# An antibody against a pentapeptide repeat protein, substitution by substitution

A lone tyrosine, the only one in the target sequence, sits on a strand just ahead of a tail rich in prolines and charged residues. It belongs to a pentapeptide repeat-containing protein from Hyphomicrobiales, possibly represented here by a single domain. The binder is an antibody Fv. Every structure and every change in binding below comes from prediction, not measurement.

Target: MAPFFLGNTFLPAFREANLEGADFSHCNVKTSDFSRANLALATFFGSAIDAAVFDGADLTGTIFEGASAFGYVFGKGELPPR

Starting antibody: VH: QVQLQQSGAELVKPGASVKLSCKASGYTGPFYYIYWVKQRPGQGLEWIGEIEAADGDTNFNEKFKSKATLTVDKSSSTAYMQLSSLTSEDSAVYYCTRGQEFLYWGQGTLVTVSA VL: DIQMTQSPASLSVSVGETVTITCRASENVRNLVAWYQQKQGKSPQLLVYAANKLDDGVPSRFSGSGSGTQYSLKINSLQSEDFGSYYCQHRSKNYYTFGGGTKLEIK

Predicted structure:
Amino acid sequence: MAPFFLGNTFLPAFREANLEGADFSHCNVKTSDFSRANLALATFFGSAIDAAVFDGADLTGTIFEGASAFGYVFGKGELPPR
Amino acid sequence: QVQLQQSGAELVKPGASVKLSCKASGYTGPFYYIYWVKQRPGQGLEWIGEIEAADGDTNFNEKFKSKATLTVDKSSSTAYMQLSSLTSEDSAVYYCTRGQEFLYWGQGTLVTVSA
Amino acid sequence: DIQMTQSPASLSVSVGETVTITCRASENVRNLVAWYQQKQGKSPQLLVYAANKLDDGVPSRFSGSGSGTQYSLKINSLQSEDFGSYYCQHRSKNYYTFGGGTKLEIK
Repeated sequence: MAPFFLGNTFLPAFREANLEGADFSHCNVKTSDFSRANLALATFFGSAIDAAVFDGADLTGTIFEGASAFGYVFGKGELPPR
Repeated sequence: QVQLQQSGAELVKPGASVKLSCKASGYTGPFYYIYWVKQRPGQGLEWIGEIEAADGDTNFNEKFKSKATLTVDKSSSTAYMQLSSLTSEDSAVYYCTRGQEFLYWGQGTLVTVSA
Repeated sequence: DIQMTQSPASLSVSVGETVTITCRASENVRNLVAWYQQKQGKSPQLLVYAANKLDDGVPSRFSGSGSGTQYSLKINSLQSEDFGSYYCQHRSKNYYTFGGGTKLEIK
């Protein structure tokens, strides 16, 4: 049940979604709203996350290595503000 | 790549407080958590709590909520844990770790509480 | 709170043997399980995360497996540098629990 979204631009409406294990690798999710979403074990490797919102999200085990926001590239084990 | 250097061993008396430090060097982006782990001699590992470096937000193992205080000095890349009202149960090695999945570990600080 | 029951508590084995260490969670932990190695006198080091993913630089003789409430760490063809203590860990959004540990002694 892990969604796969490779390479696509997304609408900003994932609030409270169950996205456990979802694969957002190399996706453009700029401005997407993941507030209170379950993103446990998901990956944003190599994705664009500028202005994406993660307030209250479950980011347990979520991969952000290689993701970028406003020119900053996330390192291994780093997490965006939530 | 990230290295964590912890402060030296402490010998303290019951009822005192101690403040342990954990200084990061190497690559240090702004989006990280510092975690603290306790290990009593010959015993297993126990999570104490965490602090988000950017905002200072904390989360604790309930067992340690009244025992430990966590802070971060961003300008020096140093995290601190203060342990209060020390008893012999607090004698342990204390580790700091950085990064989700506890990727980088300090060398540990031995705290000995002795009358 | 979720408990992680690790077994065995200790194990004496010879170089070249295959070892399996297990953790049982008190409820379904959805593969949010990690494994750490701690050599005598050293800090723990991550081996496996997300139940079955090896951290960078970990030898391929280590592997993690499991789902639901049962998880295992396997060491194939044990090497002399593998002795020490091993810990499983569950994590959730706001809480981290370690198993009791397994002391691996090489004969």

Numbering runs sequentially along each chain and follows no antibody scheme. Each variant is built on, and compared with, the best design so far: the incumbent.

## Heavy F31I/Y33F

What happens when CDR-H1 trades an aromatic ring for a branched side chain and drops a hydroxyl?

Result: Predicted binding is reduced. Heavy F31 lies against target Y72, F74 and P81, and its backbone hydrogen-bonds to L79. Isoleucine holds none of these contacts, perhaps because it lacks a broad, flat face. Heavy F33 still meets target L79 and R82 but cannot hydrogen-bond to the arginine. New bonds to target E78 from heavy Y27 and R98 evidently do not compensate.

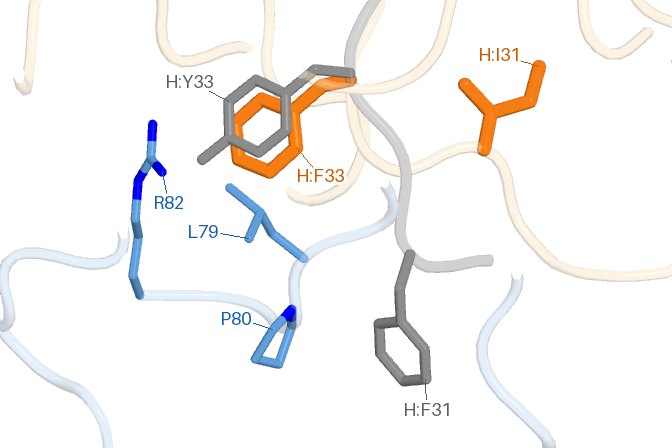
Heavy F31I/Y33F near target L79, P80 and R82, with the old binder laid onto the new pose, old side chains gray, new ones orange and target residues blue. Here and below, any dashes link polar atoms that lie close in one sampled model; the text goes by what most predictions agree on, which may be fewer bonds.

## Heavy Y27K/L103Y

How does the design fare with lysine in CDR-H1 and tyrosine in CDR-H3?

Result: The pair is predicted to boost binding, and becomes the incumbent. Heavy Y27 hydrogen-bonded to target Y72; the long, flexible lysine rests against that ring and bonds to the V73 backbone. Heavy Y103 extends leucine's contact with target K76 to G77. Elsewhere, heavy Q100 gains a bond to the target L59 backbone, while heavy Y33 loses its bond to R82. This comparison cannot divide the credit.

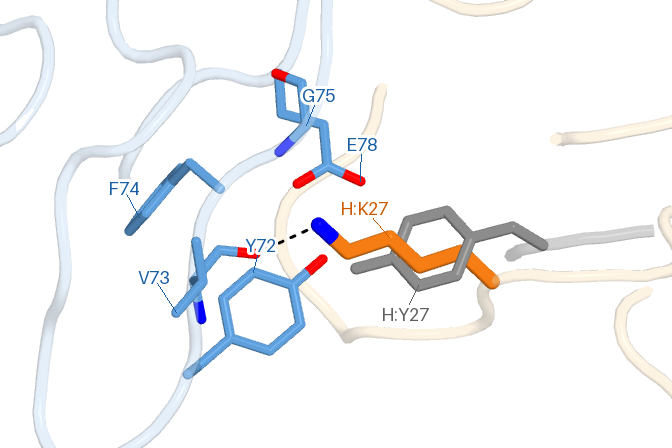
Heavy Y27K with target Y72, V73, F74, G75 and E78.

## Heavy G29N/P30Y

What follows from replacing the glycine and proline of CDR-H1?

Result: The variant is less likely to bind, by the model. Heavy P30 sat against target Y72, which its replacement only grazes, and heavy N29 loses even the glycine's faint contact. Glycine and proline have unusual backbone preferences, so the loop's shape may suffer.

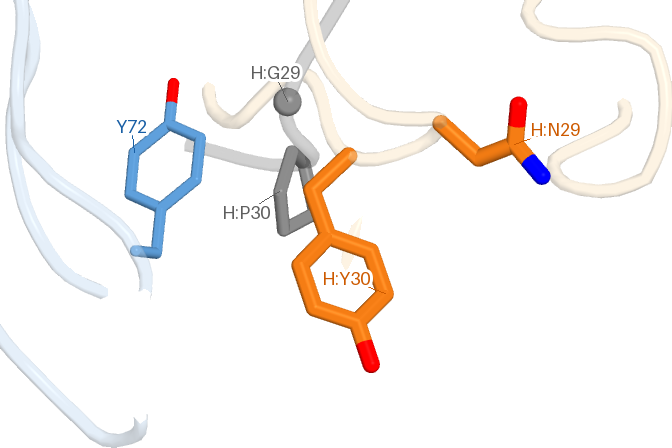
Heavy G29N/P30Y beside target Y72.

## Heavy D55G with light R91S

What do smaller residues do in CDR-H2 and CDR-L3?

Result: Predicted binding is sharply reduced. Heavy position 55 has no lasting target contact either way. Light R91 leans on target T60, which the short serine hardly reaches. That lost packing is a plausible cause, though the glycine could also loosen CDR-H2.

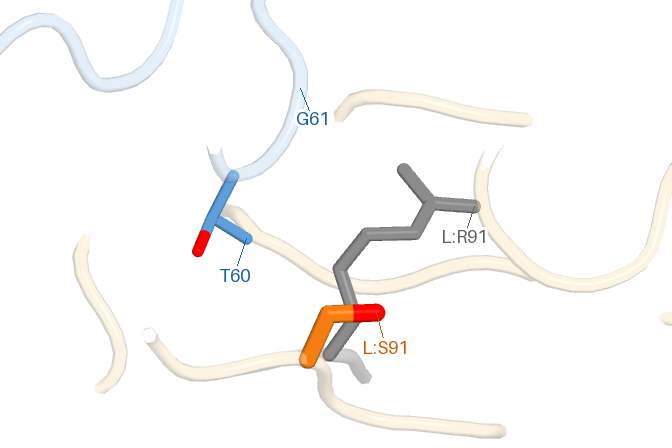
Light R91S near target T60 and G61.

## Heavy G99L with light R91K

How does leucine in CDR-H3 combine with a charge-preserving swap in CDR-L3?

Result: The combination is predicted to destabilize the complex severely. Light K91 keeps the contact with target T60. Heavy G99 only brushed target K76 and G77, whereas leucine presses on G77 and E78. Meanwhile, heavy K27, F31 and Q100 lose bonds to the target backbone at V73, L79 and L59, respectively. The added bulk may be wedging the partners apart.

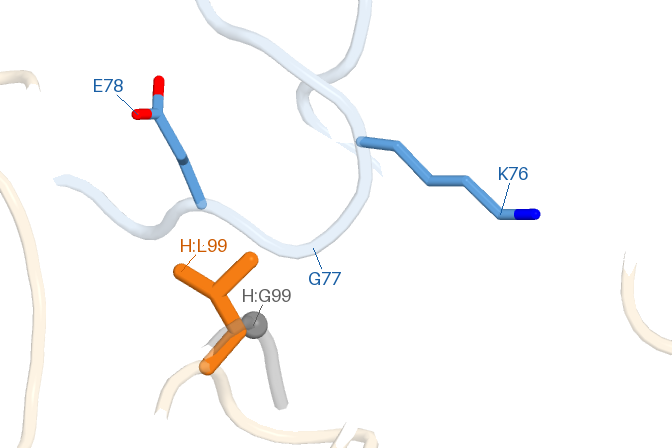
Heavy G99L with target K76, G77 and E78.

## Heavy E52Y

What does tyrosine do in place of this CDR-H2 glutamate?

Result: Predicted binding is improved, making this the new incumbent. The glutamate scarcely met target P81. Tyrosine packs against it and hydrogen-bonds to the L79 backbone. Heavy Y33 also regains its bond to target R82, although heavy P30 eases off Y72. The gain belongs to this one substitution, probably because a ring with a polar tip suits both a proline and its neighboring backbone.

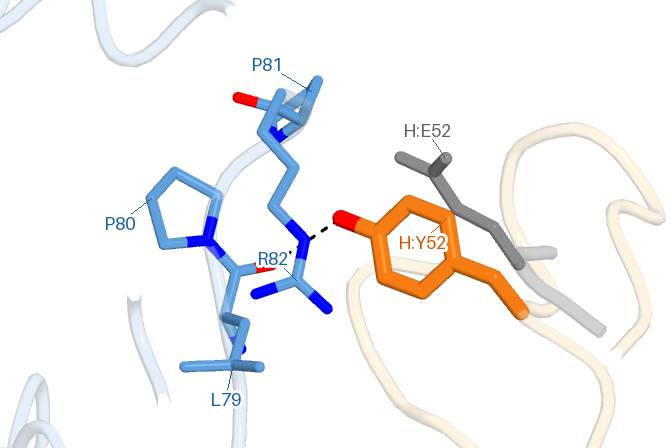
Heavy E52Y with target L79, P80, P81 and R82.

## Heavy D57G

Does removing this CDR-H2 aspartate matter?

Result: Predicted binding is essentially unchanged, so the incumbent stays. Neither residue makes a persistent contact with the target.

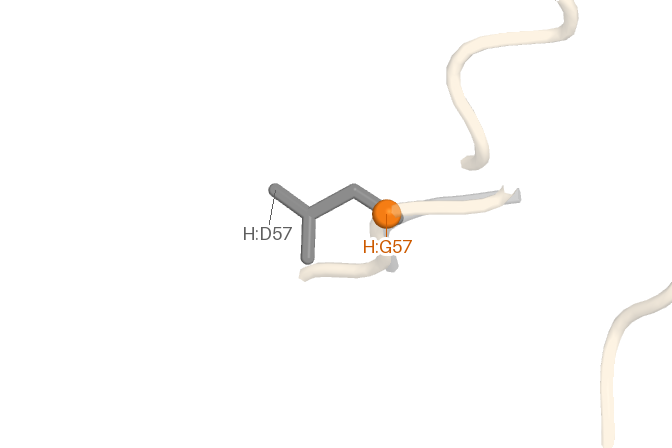
Heavy D57G, with no target residue near enough to be drawn.

## Heavy Q100V with light D56Q/S92L

What comes of changing CDR-H3, CDR-L2 and CDR-L3 together?

Result: By the model, this variant is far less likely to bind. Heavy Q100 hydrogen-bonds to the target backbone at L59, G61 and T62. Valine has no amide to do so, though it stays against G77 and L79. Light Q56 turns a salt bridge with target K76 into a hydrogen bond, and light L92 and R91 both lose touch with T60. The missing amide is a likely culprit, but is not isolated.

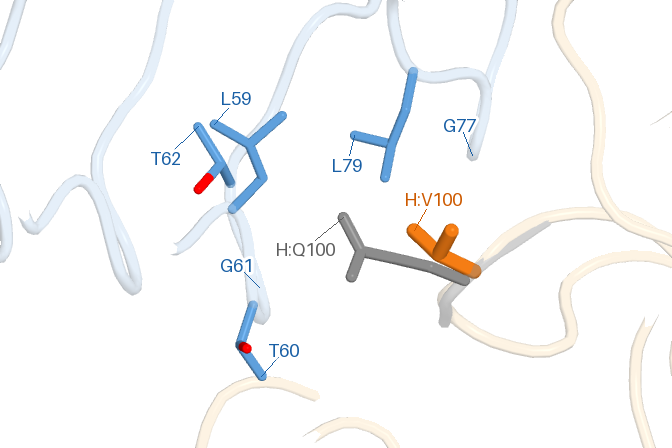
Heavy Q100V among target L59, T60, G61, T62, G77 and L79.

## Light S92Y

How does a large ring fare at this CDR-L3 position?

Result: Predicted binding stays about level, and serine is retained. It only skims target T60, and tyrosine finds no steady partner, so little seems to be at stake.

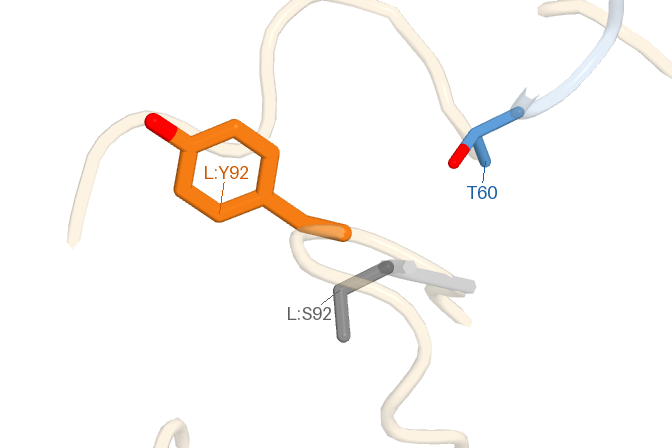
Light S92Y near target T60.

## Light Y49F/D55Q

What if a framework hydroxyl and a CDR-L2 charge both go?

Result: The model sees little change in binding, and the incumbent stands. Either ring at light 49 just grazes target I63. Light Q55 gives up the salt bridge with target K76, a loss that may be tolerated because light D56 still pairs with that lysine.

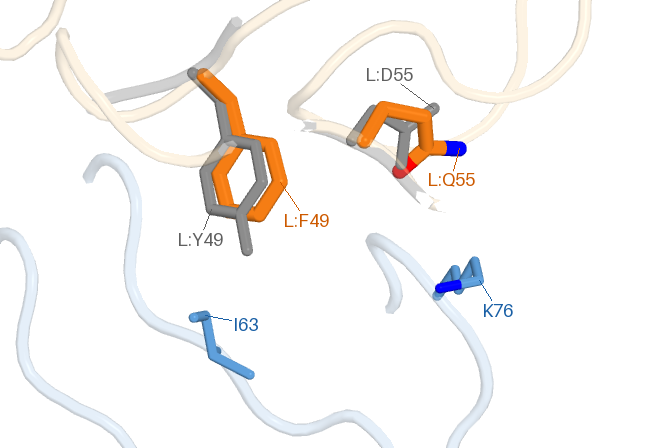
Light Y49F/D55Q beside target I63 and K76.

## Heavy G29N/Y33F with light S92I

How do these CDR-H1 substitutions behave alongside isoleucine in CDR-L3?

Result: They are predicted to diminish binding greatly. Heavy N29 now touches and hydrogen-bonds to target Y72, while heavy F33 rests on L79 and R82 without tyrosine's bond to the arginine. Light I92 makes no stable contact. Since light 92 tolerated tyrosine, suspicion falls on the heavy substitutions, though the contacts hardly explain so large a drop.

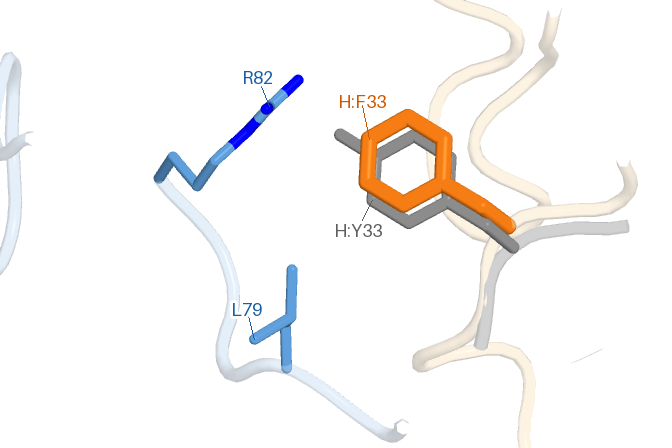
Heavy Y33F with target L79 and R82.

## Heavy D57G/Y103L

What happens when CDR-H3 gets its leucine back, together with glycine in CDR-H2?

Result: Predicted binding barely moves, and neither substitution is kept. Leucine holds target K76 but not G77, and heavy Q100 loses its bond to the L59 backbone. As D57G alone was neutral, the ring at heavy 103 seems dispensable, hinting that Y27K supplied more of their joint gain.

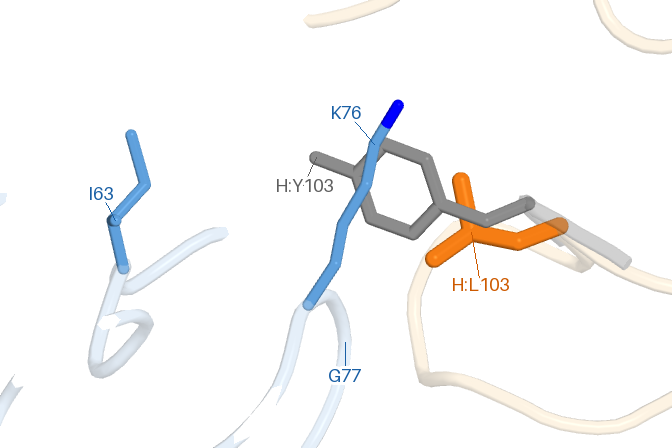
Heavy Y103L near target I63, K76 and G77.

## Heavy G29Y/Y52F with light L32E

What is the effect of a new ring in CDR-H1, one hydroxyl fewer in CDR-H2 and a charge in CDR-L1?

Result: Predicted binding falls steeply. Heavy Y29 gains packing against target Y72, but heavy F52, while still on P81, cannot bond to the L79 backbone. Light E32 meets target L41 and T60 as leucine did, now placing a carboxylate beside a greasy side chain. The lost bond, the ill-suited charge and the missing glycine could each contribute.

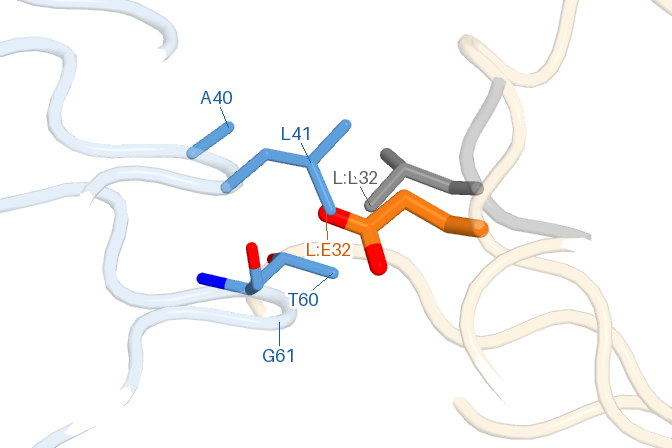
Light L32E with target A40, L41, T60 and G61.

## Heavy F31Y/E101F with light R91I

What if CDR-H1 gains a hydroxyl while both CDR3 loops swap a charge for a hydrophobic residue?

Result: This set is predicted to stabilize the complex, and takes over as incumbent. Heavy Y31 preserves phenylalanine's contacts. Heavy F101 covers target G61, which glutamate hardly touched; a glycine leaves flat backbone open to a ring. Light I91 packs against target T60, so that contact needs no charge. Heavy Q100 shifts its packing toward T60 and loses its bonds to T62 and G77. Better nonpolar packing may explain the gain, but no substitution can claim it alone.

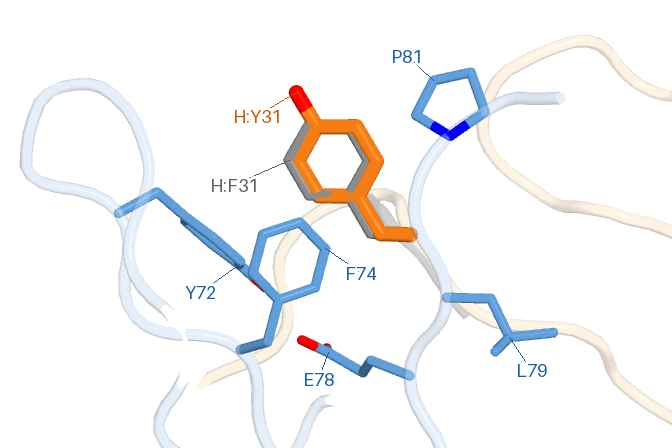
Heavy F31Y with target Y72, F74, E78, L79 and P81.

## Heavy Y52M/Y104N

What happens when CDR-H2 and CDR-H3 each exchange a tyrosine?

Result: The variant is much less likely to bind, according to the model. Methionine loses both the packing on target P81 and the bond to the L79 backbone. Heavy N104 loses only a marginal contact with target K76. Given the earlier gain from E52Y, position 52 is the likelier cause.

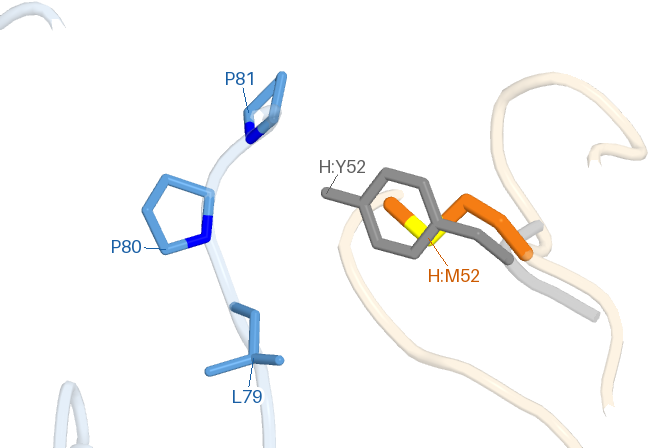
Heavy Y52M near target L79, P80 and P81.

## Heavy Y103W

Does a larger ring in CDR-H3 change anything?

Result: Predicted binding is effectively unchanged, and tyrosine stays. Tryptophan adds target I63 to the contacts with K76 and G77, with no evident benefit.

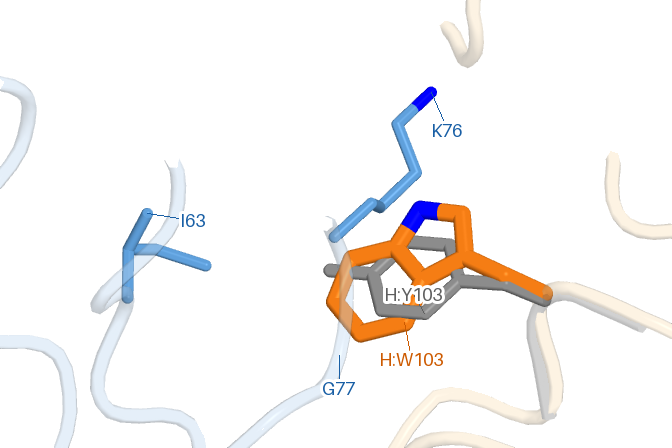
Heavy Y103W with target I63, K76 and G77.

## The final design

The best design carries heavy Y27K/F31Y/E52Y/E101F/L103Y and light R91I. Its predicted binding is far better than the starting antibody's, and its modelled interface is confident.

Final antibody: VH: QVQLQQSGAELVKPGASVKLSCKASGKTGPYYYIYWVKQRPGQGLEWIGEIYAADGDTNFNEKFKSKATLTVDKSSSTAYMQLSSLTSEDSAVYYCTRGQFFYYWGQGTLVTVSA VL: DIQMTQSPASLSVSVGETVTITCRASENVRNLVAWYQQKQGKSPQLLVYAANKLDDGVPSRFSGSGSGTQYSLKINSLQSEDFGSYYCQHISKNYYTFGGGTKLEIK

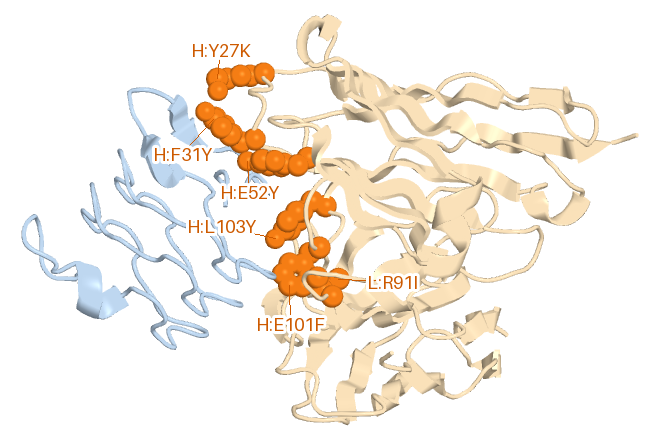
The final complex, with the target pale blue, the binder pale orange and side chains that differ from the start shown as orange spheres.

## What this target wants

The predictions favor aromatic residues around the target's last strand and tail: a ring at heavy 31 against Y72, F74 and P81, and tyrosines at heavy 33 and 52, whose hydroxyls can reach R82 and the L79 backbone.

Around target L41 and L59 to G61, they favor glutamine at heavy 100 for backbone hydrogen bonds, flanked by nonpolar packing from heavy F101, light L32 and light I91. Charges pair up elsewhere: heavy R98 with target E78, light R30 with E20, and light D55 and D56 with K76, though light D55 appears expendable.

Heavy 57, heavy 103 and light 92 tolerate the replacements tried. With the caveat that these came in combinations, the predictions argue against replacing the glycines at heavy 29 and 99, stripping the hydroxyls at heavy 33 and 52 or the amide at heavy 100, shrinking light 91 to serine, and putting an acid at light 32.